# Reading a minibinder's interface with hydroxyacylglutathione hydrolase

The target is hydroxyacylglutathione hydrolase from Fungi incertae sedis.

Target sequence: MKVIPIPVLEDNYSYILIDEKTKEAAVIDPVEPTKILNLISQTGAQLSSVTNSVFVTHHHWDHSGGNIELVAKKPGLAVYGADARIPEINYVCKDQEEFKLGSLEITPLHTPCHTKGHVCYYVVDPNTSERALFSGDTLFVGGVGKFFEGDARDMYRILFHIITKLPDDTWVYCGHEYTKNNLKFALSVDPGNETLRAKLAWCEDKPVTIPSTIGQEKLYNPFLRVNEQSMQQIVGKNDPVEVLHTLREMKNSFR

Starting binder: MSLYERLSSPEFRAAMRAKFEANGVDFIAGNSEDSTAEEVRRRDEIFARQPPLLRELIAALKKQ

Computed backbone of the complex, before any changes:
């Protein structure tokens, strides 16, 4: 598979996902449709004719706000999501019910917390064995999304019963470029983590820090470390859900 | 001029801005790491009002 990250707005990512075998393509969270369509035409003469699907992670304007204009500019798109608030939705994803993009296997994972209808798209390329997660605002590099329509118990279930069950070599393509700020917070609560310190040093001068992998996130993302005694001691809580809640509250007030 | 080209024009952007203003609907700033729950709720309320106005504008454009 091929993934083209597209910086949009101030700090968002849209993506183009391409099945290299069939040339079929999808766009993910296409908030700036003109910018995305111009990039598609510049990347290859045929790419615009094979871009027929839109994967929407959630309804927030900075992810789905371009849908109406995109569909008007390019009729016949399949618009995937799990929230009725998503404009132009015409394919309602059922949790773990697989569908195809060409030869790519797409598994929508319902992740209700940041929003009630949040979906992560898990992609497997059976031709290359590559795996990717389009995580929207659920999982970031070094962090997680705010719980606007859920709580810490919801996020704990998402992280430990869904996301960390995926293979460690799964690429993480998240919705925002928050890595530097996330890792500064992470270092404030986990100052002895040398992998975390190295990751922050690496990202300090980079405008684009995606993708990471699930395996990498386990090493430095404090929200993935709430079951560890060291994190429980720092936060002063023995219940991992309470640790996760407390970390979220600390991050919300950080700087 | 194609529909694609008309939808991409500065004139369409101006018409969209005028349509929103006439209906008391603000343009939305994107969410950020600093966005509060109240700001996100307000942006959701504004966003919910935009799709029908946009559909009207696009339908009118198609009739030209």

Nothing here has been tested at the bench: structures and effects on binding are all computed predictions.

## Trial 1

Problem: What does N31R do in the binder's loop?

Solution: It is predicted to weaken binding sharply. N31 hydrogen-bonds to and rests against target D62, whereas the arginine variant cannot be placed reliably. Despite its complementary charge, arginine may be too long here.

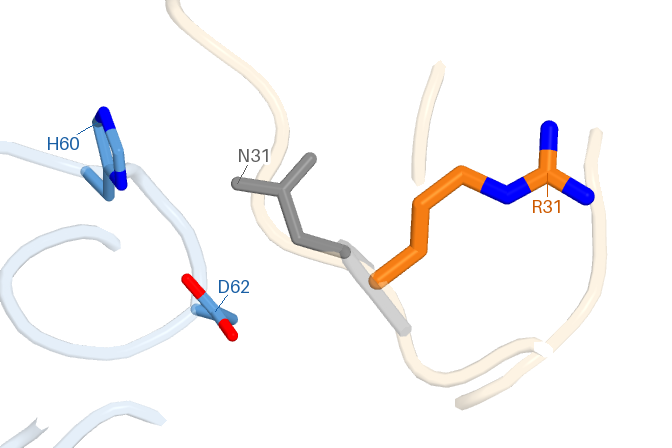
N31R near target H60 and D62, with the old side chain gray, the new one orange and target residues blue. Here and below, any dashes link polar atoms that lie close in one sampled model; a bond that most other predictions lack is treated as absent in the text.

## Trial 2

Problem: How does R13N, in helix 2, affect binding?

Solution: The model predicts much weaker binding. R13 forms a salt bridge with target E69, though it also lies near the positive K73. The variant's pose is uncertain, plausibly because short, neutral asparagine cannot replace that bridge.

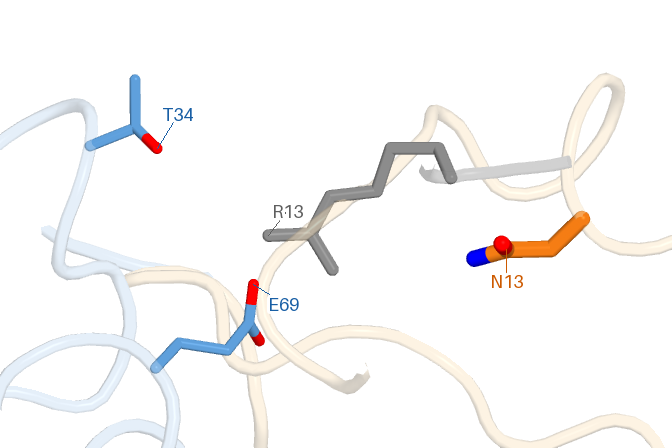
R13N overlaid on the earlier pose, with target T34 and E69.

## Trial 3

Problem: What happens with L7F, R13Y and I58F, one in each helix?

Solution: Together they are predicted to weaken binding greatly. In the baseline, L7 and I58 sit against target A72, with L7 also touching K73. No dependable pose emerges. Aromatic crowding or the loss of R13's charge could be responsible.

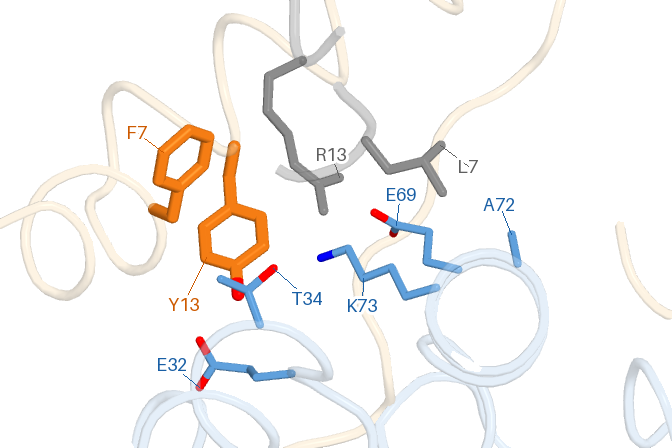
L7F and R13Y overlaid on the earlier pose, near target E69, A72 and K73.

## Trial 4

Problem: What about R13S with F47L in helix 3?

Solution: Predicted binding falls steeply, and the binder's position becomes unclear. F47 lies against target W61, G65 and P87, a patch leucine may fill less well. R13's salt bridge is also removed, so neither mutation can be singled out.

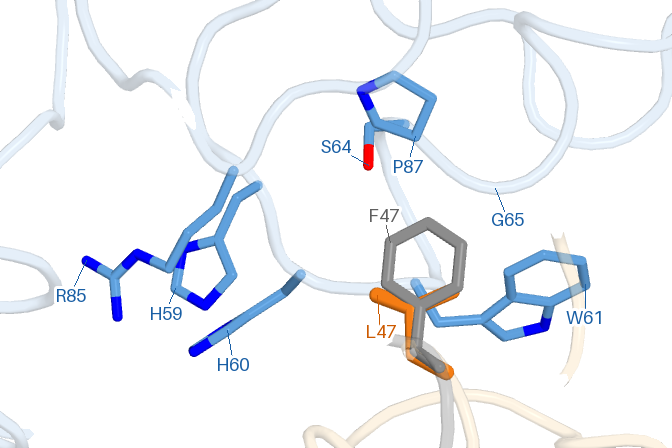
F47L among target W61, G65 and P87.

## Trial 5

Problem: How do R13V, I58F and the loop mutation I28L fare together?

Solution: This set is predicted to weaken binding substantially. Baseline I28 touches target W61 and I58 touches A72, but the variant has no trustworthy pose. Losing R13 is again a suspect, with the other mutations clouding the cause.

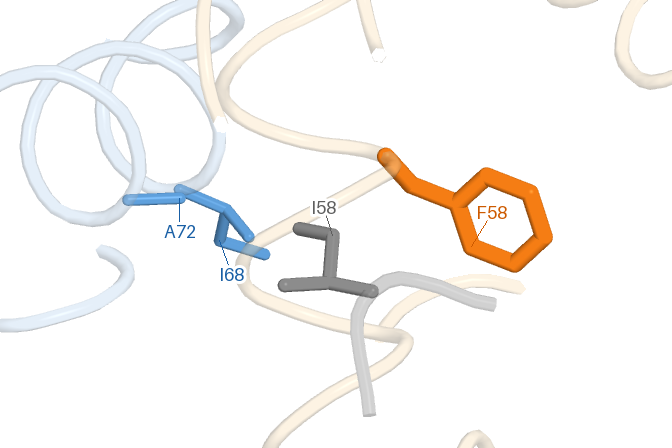
I58F overlaid on the earlier pose, beside target I68 and A72.

## Trial 6

Problem: What follows from D44W in helix 3?

Solution: Binding is predicted to weaken markedly. Tryptophan packs against target H59 and R85 but gives up aspartate's hydrogen bond to H59, and binder N31 stops packing against target D62. The polar bond seems more valuable than added bulk.

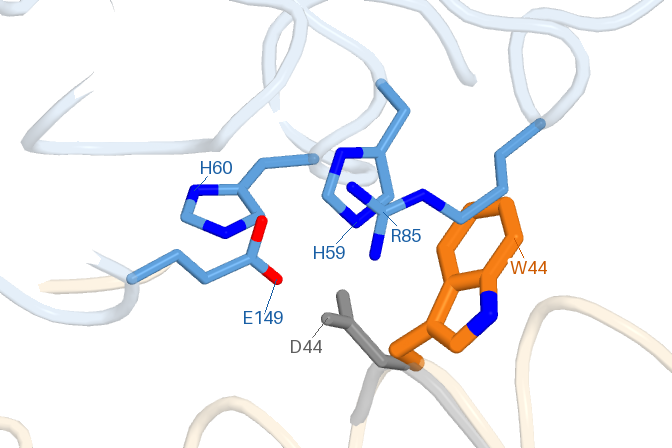
D44W with target H59, R85 and E149.

## Trial 7

Problem: Does adding a hydroxyl through F47Y matter?

Solution: Yes, it is predicted to weaken binding severely. Phenylalanine fits against target W61, G65 and P87, while tyrosine leaves the pose unresolved. The site may lack room or a hydrogen-bond partner for the hydroxyl.

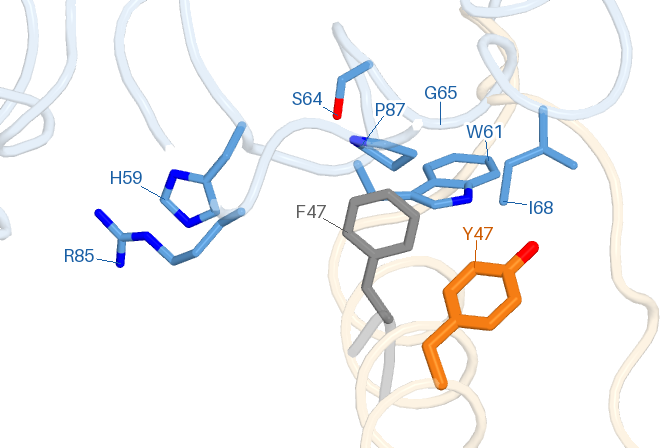
F47Y overlaid on the earlier pose, among target W61, G65 and P87.

## Trial 8

Problem: What comes of pairing Y4E, in helix 1, with I28L?

Solution: The pair is predicted to strengthen binding and becomes the baseline. E4 gives up tyrosine's contacts with target L37 and N38, stays against K73 and forms a salt bridge with K74. L28 no longer touches target W61 steadily. An acid beside lysines is a plausible explanation, though neither mutation is tried alone.

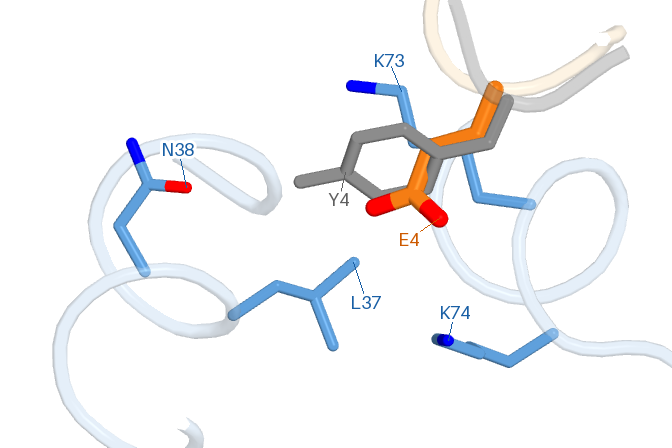
Y4E near target L37, N38, K73 and K74.

## Trial 9

Problem: What if L3F and E4R in helix 1 join E33K in the loop?

Solution: A large loss of binding is predicted, with no reliable pose. Baseline L3 only grazes target A72, but E4 pairs with target K74 and E33 with K251. Reversing both charges probably turns attraction into repulsion.

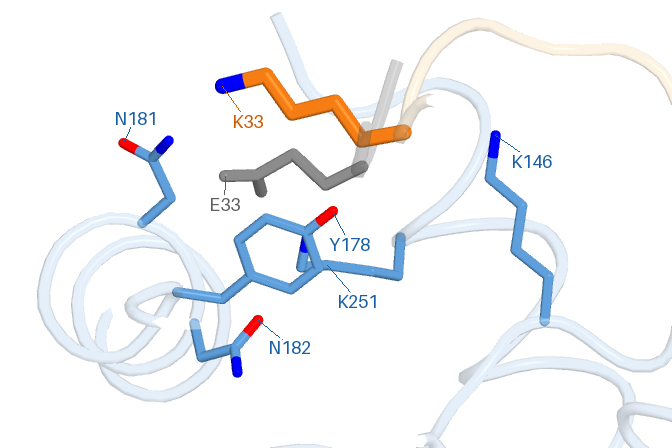
E33K near target K146, Y178, N181 and K251.

## Trial 10

Problem: What does P51N do in helix 3?

Solution: It is predicted to strengthen binding, so it is carried forward. Both residues lie against target I68, and binder E33 loses its packing on target N181, so the contacts do not explain the gain. Removing proline may relax the helix.

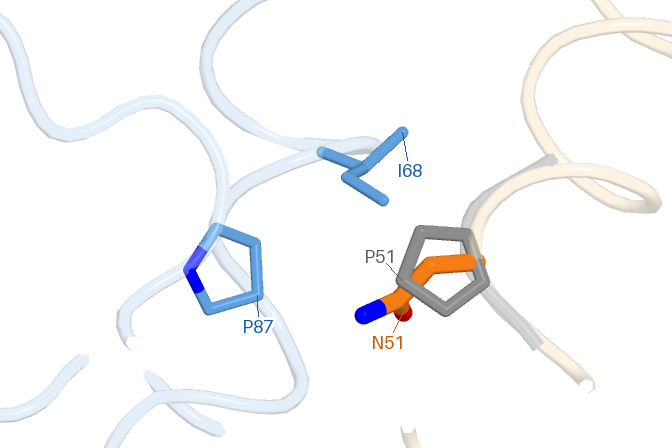
P51N beside target I68 and P87.

## Trial 11

Problem: How does lengthening an acid through D44E play out?

Solution: Predicted binding hardly changes, and D44 stays. Glutamate keeps the hydrogen bond to target H59 and adds a salt bridge with R85, while binder N31 regains contacts with target D62. Either acid remains near the target's negative E149. The added contacts bring no clear benefit.

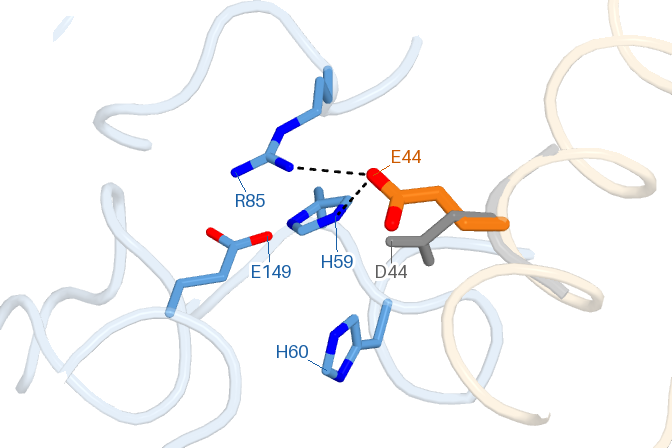
D44E with target H59, R85 and E149.

## Trial 12

Problem: What does L3F do alone?

Solution: It is predicted to leave binding about the same and is not kept. Phenylalanine rests on target A72, which leucine only brushes, but that extra contact appears to be worth little.

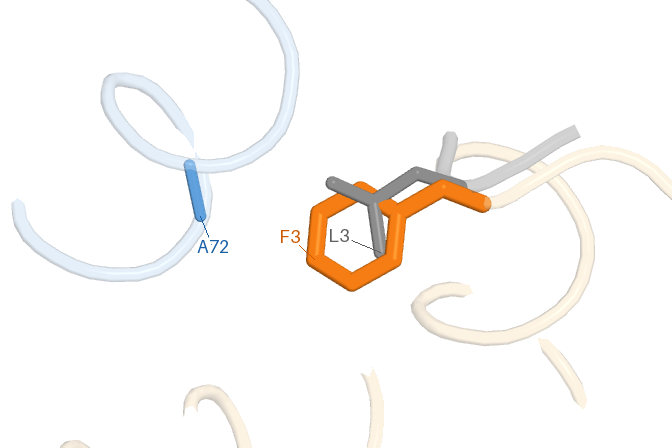
L3F beside target A72.

## Trial 13

Problem: How does the loop respond to L28E?

Solution: The model predicts no real change in binding, so L28 remains. Leucine touches target W61 in the current baseline. Glutamate loses that contact, and a backbone hydrogen bond between binder N31 and target D62 disappears. Packing at position 28 looks dispensable.

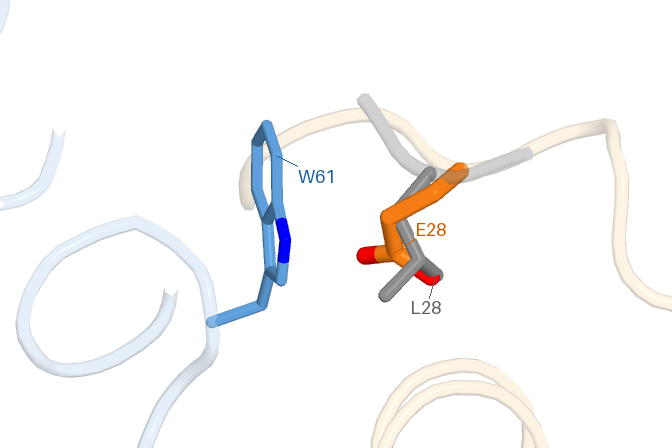
L28E beside target W61.

## Trial 14

Problem: What happens when L3F and S8D in helix 1 accompany R43N in helix 3?

Solution: The combination is predicted to strengthen binding and becomes the baseline. D8 replaces serine's hydrogen bond to target K73 with a salt bridge, and also packs against and hydrogen-bonds to T34. N43 settles against target W61, where arginine had no lasting contact, and F3 meets A72.

Elsewhere, binder A29 gains a backbone hydrogen bond to target W61, and N31 trades its backbone bond to target D62 for side-chain contact. Binder E4 loses target K74, and L7 loses A72. Since L3F alone changes little, S8D, R43N or the combination probably accounts for the gain.

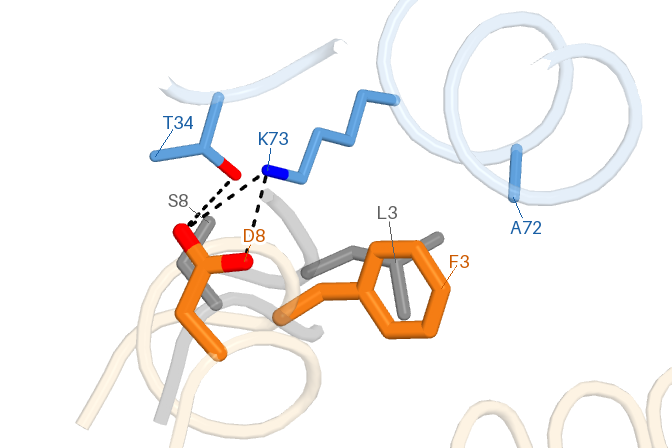
S8D and L3F with target T34, A72 and K73.

## Trial 15

Problem: What is the effect of combining F3D, L28I and E33R?

Solution: They are predicted to weaken binding considerably and are not kept. The binder shifts: D3 and I28 have no steady contacts, and A29 and N43 leave target W61. R33 only skims target D11, losing glutamate's links to K146, Y178, N181 and K251. The charge reversal is a likely contributor, although it is not isolated.

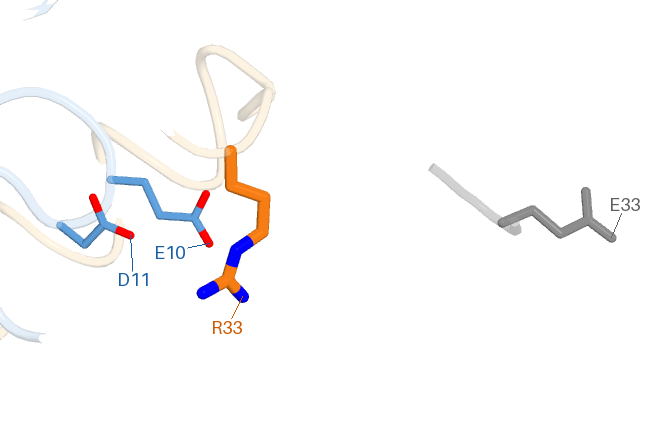
E33R near target E10 and D11, with the old binder overlaid on the new pose.

## What the target wants

The best design comes from trial 14 and carries L3F, Y4E, S8D, I28L, R43N and P51N. It is predicted to bind far more strongly than the starting binder, with a confidently modelled interface.

Final binder: MSFEERLDSPEFRAAMRAKFEANGVDFLAGNSEDSTAEEVRRNDEIFARQNPLLRELIAALKKQ

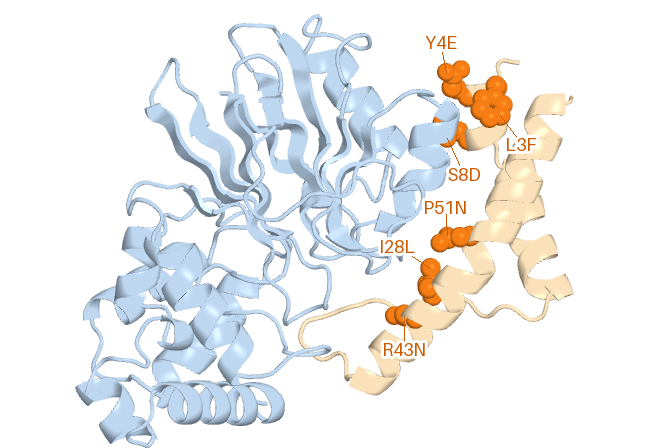
The final complex, with the target pale blue, the binder pale orange and side chains that differ from the start as orange spheres.

The predictions favor binder acids facing the target's lysines: E4 and D8 near K73, and E33 at K251. They also favor compact polar residues, with N31 at target D62, N43 at W61 and N51 at I68. Position 44 accepts either acid, each hydrogen-bonding to target H59.

Nonpolar packing comes from binder F47 on target W61, G65 and P87, A37 and V40 on F148, L54 on I68, and I58 on A72. Binder R55 adds a salt bridge to target E88. Positions 3 and 28 appear more forgiving.

The predictions argue against arginine at 31, tryptophan at 44 and tyrosine at 47, and less directly against positive charges at 4 and 33. They also favor keeping R13: although it makes no steady contact in the final model, every variant replacing it is predicted to bind much more weakly.